An antibody Fv against the RNA-binding protein Hfq

Target, Hfq: MAERSQNLQDLFLNSVRKQKISLTIFLINGVKLTGIVTSFDNFCVLLRRDGHSQLVYKHAISTIMPSQPVQMFEGEEA

Starting Fv: VH: QITLKESGPTLVKPTQTLTLTCTVSGFSVTSYQVHWIRQPPGKALEWLGVIYHSNQKAYNAAFMSRLTITKDNSKNQVVLTMNNMDPVDTATYYCAREDGDYFTLDYWGQGTLVTVSS VL: DIQMTQSPSSLSASVGDRVTITCKASQDIKDYLAWYQQKPGKAPKLLIYDASKRATGVPDRFSGSGYGTDFTFTISSLQPEDIATYFCQQVLSLRTTFGQGTKLEIK

Predicted complex (target, then binder):
Amino acid sequence: MAERSQNLQDLFLNSVRKQKISLTIFLINGVKLTGIVTSFDNFCVLLRRDGHSQLVYKHAISTIMPSQPVQMFEGEEA
Amino acid sequence: QITLKESGPTLVKPTQTLTLTCTVSGFSVTSYQVHWIRQPPGKALEWLGVIYHSNQKAYNAAFMSRLTITKDNSKNQVVLTMNNMDPVDTATYYCAREDGDYFTLDYWGQGTLVTVSS
Amino acid sequence: DIQMTQSPSSLSASVGDRVTITCKASQDIKDYLAWYQQKPGKAPKLLIYDASKRATGVPDRFSGSGYGTDFTFTISSLQPEDIATYFCQQVLSLRTTFGQGTKLEIK
Repeated sequence: MAERSQNLQDLFLNSVRKQKISLTIFLINGVKLTGIVTSFDNFCVLLRRDGHSQLVYKHAISTIMPSQPVQMFEGEEA
Repeated sequence: QITLKESGPTLVKPTQTLTLTCTVSGFSVTSYQVHWIRQPPGKALEWLGVIYHSNQKAYNAAFMSRLTITKDNSKNQVVLTMNNMDPVDTATYYCAREDGDYFTLDYWGQGTLVTVSS
Repeated sequence: DIQMTQSPSSLSASVGDRVTITCKASQDIKDYLAWYQQKPGKAPKLLIYDASKRATGVPDRFSGSGYGTDFTFTISSLQPEDIATYFCQQVLSLRTTFGQGTKLEIK
């Protein structure tokens, strides 16, 4: 069971997905990817860029940088 | 309206430290990544490094030991510092903005020629 | 680091010719590739992004193709103003790298 504060990831990923905010995803191996999140689960994020989809494993992600400010459910605390 | 301008000394002696400042206008260094690139006369472009709006940095491995990139968000400036200059470091130095969507360098400064005297 | 190898290093062609320049990446960079034009004494100018897409205002005689490791830049009908050096750049890695350039001359 992963029931600690993991909801922050889901909150963030859902927010950028719903708002269709372009992301830069920095991988731990020094690669960066860009696109829009179309779906995700506990292990993966599906990133779409110009008709191409890339499956990104969460354990390979260092940092996610949105292209613009992210609204994290108006009035909610993160 | 979007501009980048490199400034600093045009002549540096061997072993000295080069400091160049990139002053940007029309965008904020708190929102965009800025790169440094150099080009020795008649030769290829040589990427030096990048500073991200988050202050994260990456450097060309060949220069990591003597290269530092910093920024001043309030002045909208990015600063390149390169130690132990050598005549082979003679080049035109550019700063350029990275497009956040495609990672390309969409706006470049005019460049500044730095000569390292022998 | 990802190395970018351009060929040829230089070439000479006549106005109206089709010109092809290639760029090979040392590892898979997908379509994270850009092409730049640099006229003498000027800063580089972006022509192609995402391996195949023209930047705003770039004439449609310029095109790019490729995916993975092998990329091609084409000028379909060479014009006198196309005298320049052309560079590819991989933008997949944080440590971005440029090809060594291709100097294009008009015969």

The structures and binding outcomes described here were all predicted by computation, not measured. Numbering is sequential along each chain. Binder residues are marked VH or VL, and all others belong to Hfq.

The site lay mainly on β-strands, which offered nonpolar side chains at Phe26, Val31, Leu33 and Met65 and accessible backbone from Gly30 to Thr34. In the starting model, CDR-L3 ran along that backbone, CDR-H2 covered Phe26 and Met65, and VH Phe103 and VL Tyr32 met at Leu33. Hfq Arg49 and Asp50 formed salt bridges with VL. Each variant was made from the best design so far, called the template.

1. With the swaps VH F103Q and VL D31H, predicted affinity fell sharply. VH Phe103 had rested against Thr24, Lys32, Leu33 and Thr34, while VL Asp31 had paired with Arg49. The variant could not be placed reliably on Hfq. Losing the ring, the charge or both may have been responsible.

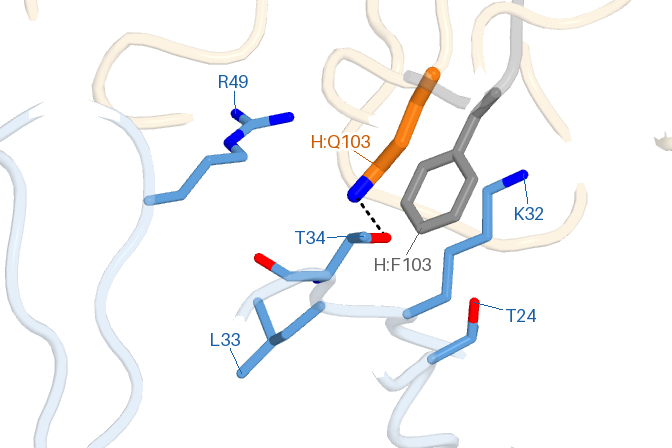
VH F103Q beside Hfq Thr24, Lys32, Leu33, Thr34 and Arg49, with the old side chain gray, the new one orange and target residues blue. These views use one predicted model apiece and draw its polar contacts as dashes; a bond that most other predictions lack is treated as absent in the text.

2. What VL S93G did to modelled binding was strengthen it greatly. The serine had only grazed Gly30, Val31 and Lys32, whereas the glycine backbone hydrogen-bonded to Lys32. Glycine's conformational freedom probably made that geometry accessible. Lys32 gave up its bonds to VH Tyr52 and VH Glu98, while VH His53 gained a hydrogen bond to the Pro66 backbone and VH Ser54 settled against Met65. This variant became the template.

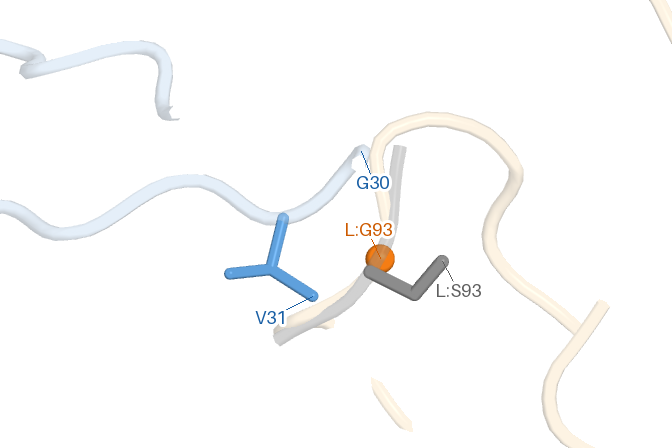
VL S93G beside Hfq Gly30 and Val31.

3. Per the model, VH Y102H with VL G93K lowered affinity. The tyrosine had touched and hydrogen-bonded to Hfq Asp50, but histidine found no lasting partner. The new lysine lay against Val31 without glycine's bond to Lys32, and the recent CDR-H2 contacts disappeared. Either swap could have caused the decline.

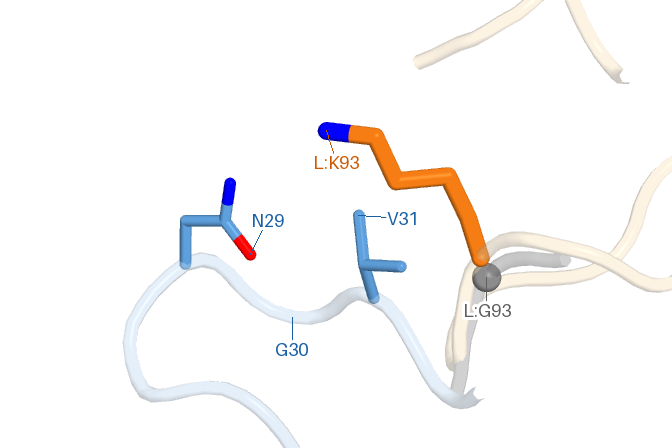
VL G93K beside Hfq Asn29, Gly30 and Val31.

4. The next swap was VH S54F. Relative to the template, computed affinity was lowered. Phenylalanine reached Phe26 as well as Met65, the serine's partner, but VH Tyr52 lost Met65 and VH His53 lost its bond to Pro66. The larger side chain seemingly gained contact at its neighbours' expense.

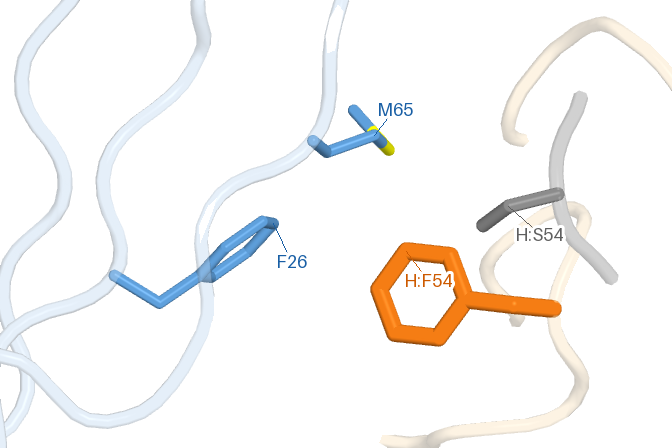
VH S54F beside Hfq Phe26 and Met65.

5. The model indicated that VH F103G with VL Y32F severely weakened the interface, and it gave no dependable binding arrangement. Glycine removed the ring that had covered Thr24 and Lys32 through Thr34. Phenylalanine retained a ring where VL Tyr32 had met Leu33 and Arg49, but lacked a hydroxyl for the Thr34 backbone. The two costs could not be separated.

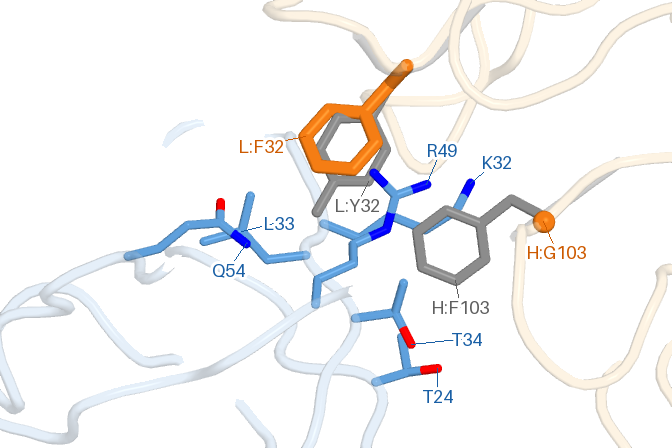
VL Y32F and VH F103G, overlaid on the template's pose, with Hfq Thr24, Lys32, Leu33, Thr34, Arg49 and Gln54.

6. Introduced into the template, VL G93R produced a large loss in predicted binding. Glycine's backbone had bonded to Lys32, whereas with arginine the placement of the Fv was uncertain. Alongside the serine and lysine results, this suggested that the position was best left without a side chain.

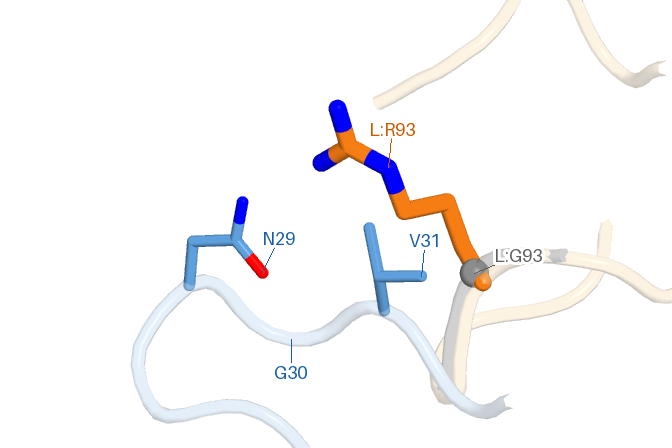
VL G93R beside Hfq Asn29, Gly30 and Val31.

7. In the case of VH H53P, affinity was expected to decrease. Histidine had leaned on Met65 and hydrogen-bonded to the Pro66 backbone. Proline, which cannot donate a hydrogen bond, made no persistent contact. Its rigidity may also have shifted the loop, since VH Ser54 left Met65.

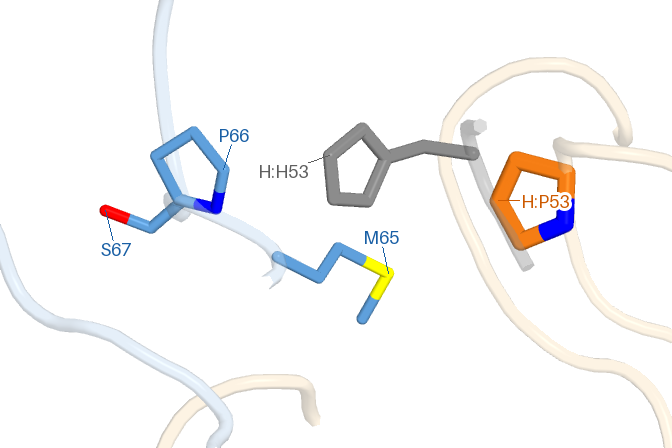
VH H53P beside Hfq Met65, Pro66 and Ser67.

8. The effect of VL Y32I on computed binding was to weaken it greatly, and no well-defined complex emerged. Isoleucine, though hydrophobic, has neither tyrosine's flat face for Leu33 and Arg49 nor its hydroxyl for the Thr34 backbone. Nonpolar character alone appeared insufficient here.

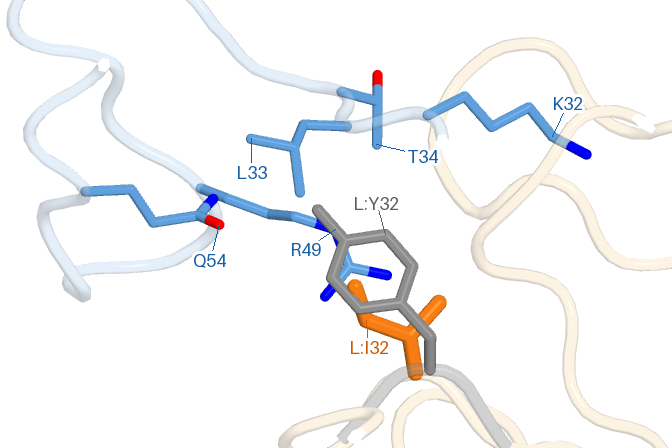
VL Y32I, overlaid on the template's pose, with Hfq Lys32, Leu33, Thr34, Arg49 and Gln54.

9. According to the model, VL L92D lowered affinity steeply. Leucine had covered Val31 while its backbone paired with that of Lys32; the variant had no trustworthy docking geometry. A likely reason was the cost of stripping water from a carboxylate next to nonpolar Val31.

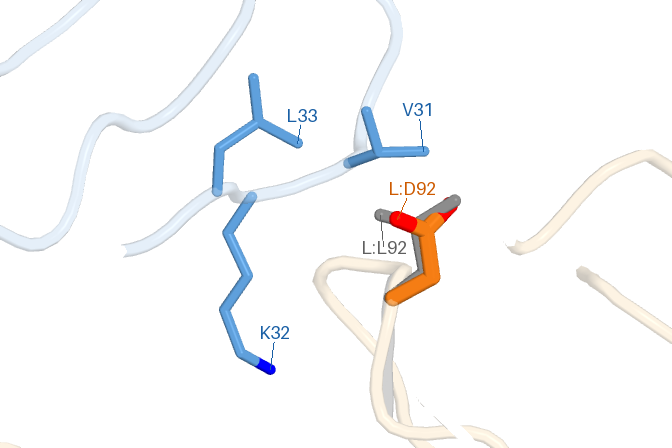
VL L92D, overlaid on the template's pose, with Hfq Val31, Lys32 and Leu33.

10. VH F103Y came next. Predicted affinity dropped far below the template's, and the mode of binding was left unresolved. Tyrosine added only a hydroxyl, so the space among Thr24, Lys32, Leu33 and Thr34 probably had little tolerance for extra length or polarity.

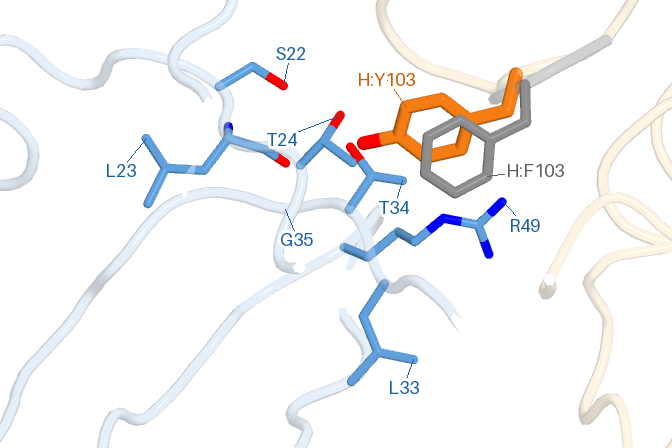
VH F103Y, overlaid on the template's pose, with Hfq Ser22 to Thr24, Leu33 to Gly35, and Arg49.

11. The model suggested that VH S54R with VL Y32R greatly weakened the interface. VH Arg54 still touched Met65, as serine had. VL Arg32 lost the tyrosine's packing and hydrogen bond and brought a positive charge near Arg49, whose salt bridge with VL Asp31 broke. Repulsion was a plausible cause, although neither swap was tested alone.

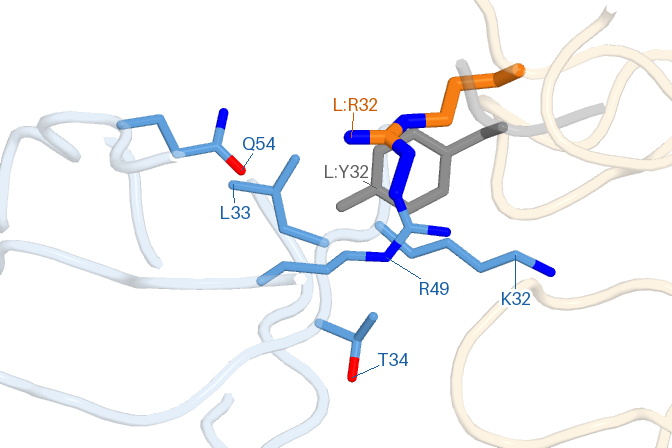
VL Y32R beside Hfq Lys32, Leu33, Thr34, Arg49 and Gln54.

12. Placed in the template, VH F103H brought a large loss in modelled binding. Histidine hydrogen-bonded to Thr24 and Thr34 but, of phenylalanine's packing, kept only that against Lys32. The bond from VL Gly93 to Lys32 also went. Polar contacts apparently could not replace a close-fitting nonpolar ring.

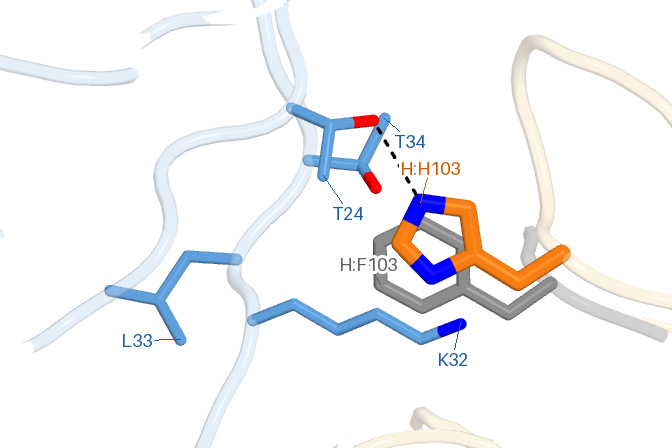
VH F103H beside Hfq Thr24, Lys32, Leu33 and Thr34.

13. With VL Y32E and VL K53H together, affinity was predicted to decrease sharply. The first swap removed the ring against Leu33 and Arg49, and the second removed the lysine paired with Hfq Asp50. Glutamate might in principle attract Arg49, but no reliable structure emerged to show this or to apportion the loss.

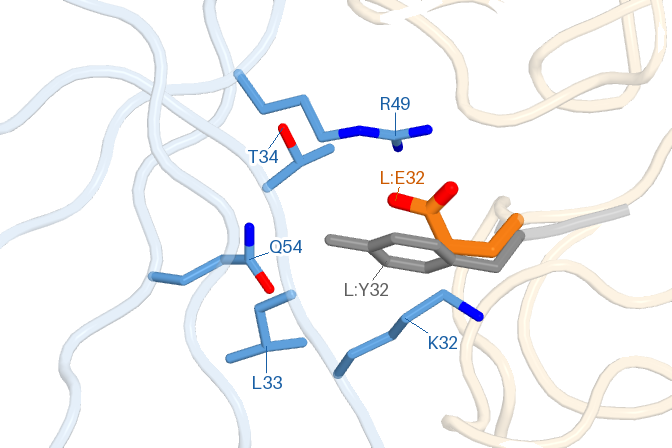
VL Y32E, overlaid on the template's pose, with Hfq Lys32, Leu33, Thr34, Arg49 and Gln54.

14. What VL L94I did to predicted binding was strengthen it. Isoleucine kept leucine's contacts with Phe26 and Gly30, including the backbone pairing with Gly30, and also reached Val31 and Lys32. Since the two are isomers, branching nearer the backbone presumably gave the better fit. This variant became the template.

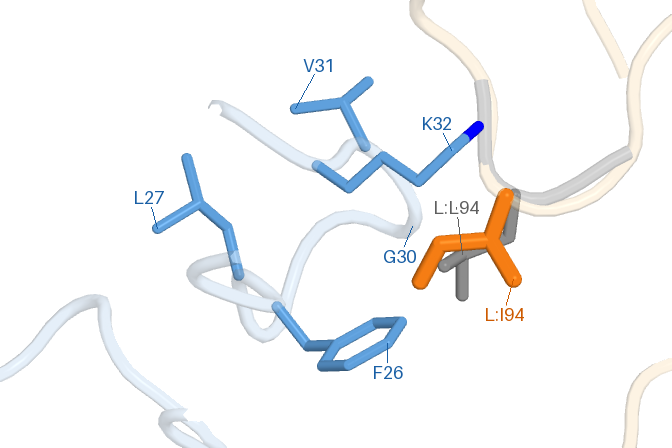
VL L94I beside Hfq Phe26, Leu27, Gly30, Val31 and Lys32.

15. Per the model, VH G100H with VL K30S reduced affinity. Where glycine had merely brushed Thr24 and Thr34, histidine met Ser67 and made a backbone hydrogen bond to Thr34. Serine lost the lysine's contact with Gln54, and the backbones of VL Val91 and VL Gly93 both released Lys32. These losses may have outweighed the gains.

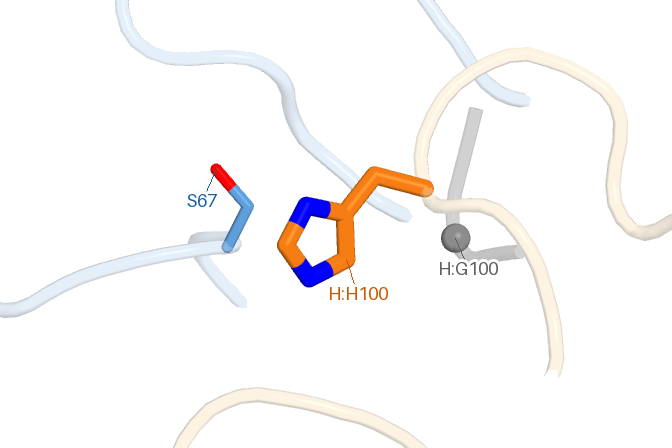
VH G100H beside Hfq Ser67.

16. VH G100H was then made alone. Relative to the template, computed affinity was again lowered, so this swap was unfavorable by itself. Histidine reached Ser67, but VH His53 lost its bond to Pro66, VH Ser54 left Met65 and VL Val91 released Lys32. Bulk in place of glycine probably disturbed the seating of the other loops.

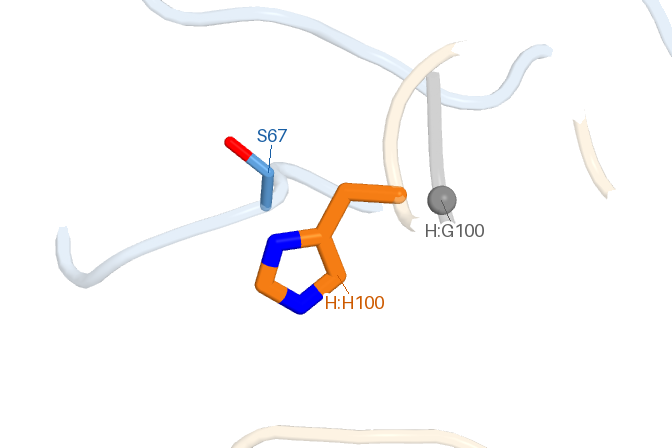
The single swap VH G100H, with Hfq Ser67.

17. The model indicated that VH Q56I with VL L92Y strengthened the interface. Isoleucine, like glutamine, only skimmed Phe26, Thr63 and Met65. Tyrosine kept leucine's contact with Val31 and its backbone pairing with Lys32, while VL Ile94 ceased to touch Lys32. The contacts did not explain the gain, and neither swap could be credited alone. Both were kept.

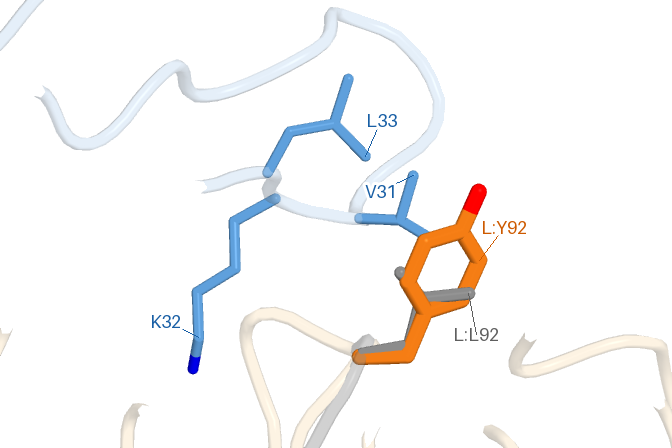
VL L92Y beside Hfq Val31, Lys32 and Leu33.

Variant 17 was the best design overall, carrying VH Q56I and VL L92Y, S93G and L94I. Its interface was modelled with confidence, and it was predicted to bind far better than the starting Fv.

Final Fv: VH: QITLKESGPTLVKPTQTLTLTCTVSGFSVTSYQVHWIRQPPGKALEWLGVIYHSNIKAYNAAFMSRLTITKDNSKNQVVLTMNNMDPVDTATYYCAREDGDYFTLDYWGQGTLVTVSS VL: DIQMTQSPSSLSASVGDRVTITCKASQDIKDYLAWYQQKPGKAPKLLIYDASKRATGVPDRFSGSGYGTDFTFTISSLQPEDIATYFCQQVYGIRTTFGQGTKLEIK

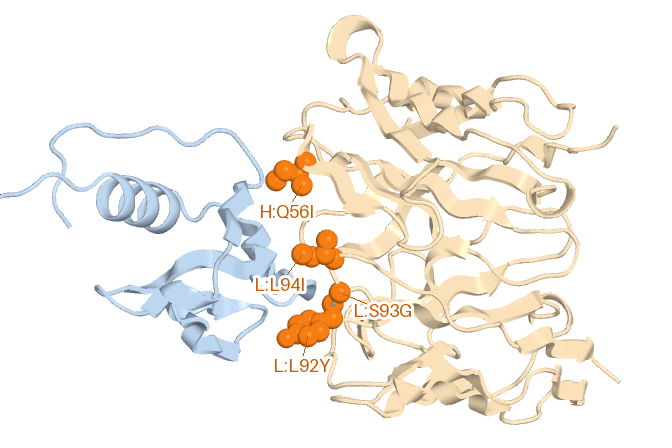
The whole final complex, with Hfq pale blue, the Fv pale orange and side chains that differ from the start as orange spheres.

Taken together, the predictions favored an aromatic core around Leu33: phenylalanine at VH 103 for nonpolar packing, and tyrosine at VL 32 to lie against Arg49 and bond to the Thr34 backbone. Along Gly30 to Lys32, they favored glycine at VL 93, flanked by a large uncharged residue at VL 92 and isoleucine at VL 94. Around Met65, the preferred arrangement retained VH Tyr52, VH His53 and the small VH Ser54. The best design also kept VL Asp31 and VL Asp50 opposite Arg49, and VL Lys53 opposite Hfq Asp50, although no variant isolated these salt bridges.

The predictions disfavored every tested replacement of the two core aromatics, as well as a negative charge beside Val31, a side chain at VL 93, proline at VH 53 and added bulk at VH 54 or VH 100. New contacts were no guarantee of improvement, since the salt bridge from VH Glu98 to Lys32 returned in several poorer variants. Modelled binding was best served by preserving close packing and the backbone hydrogen bonds around it.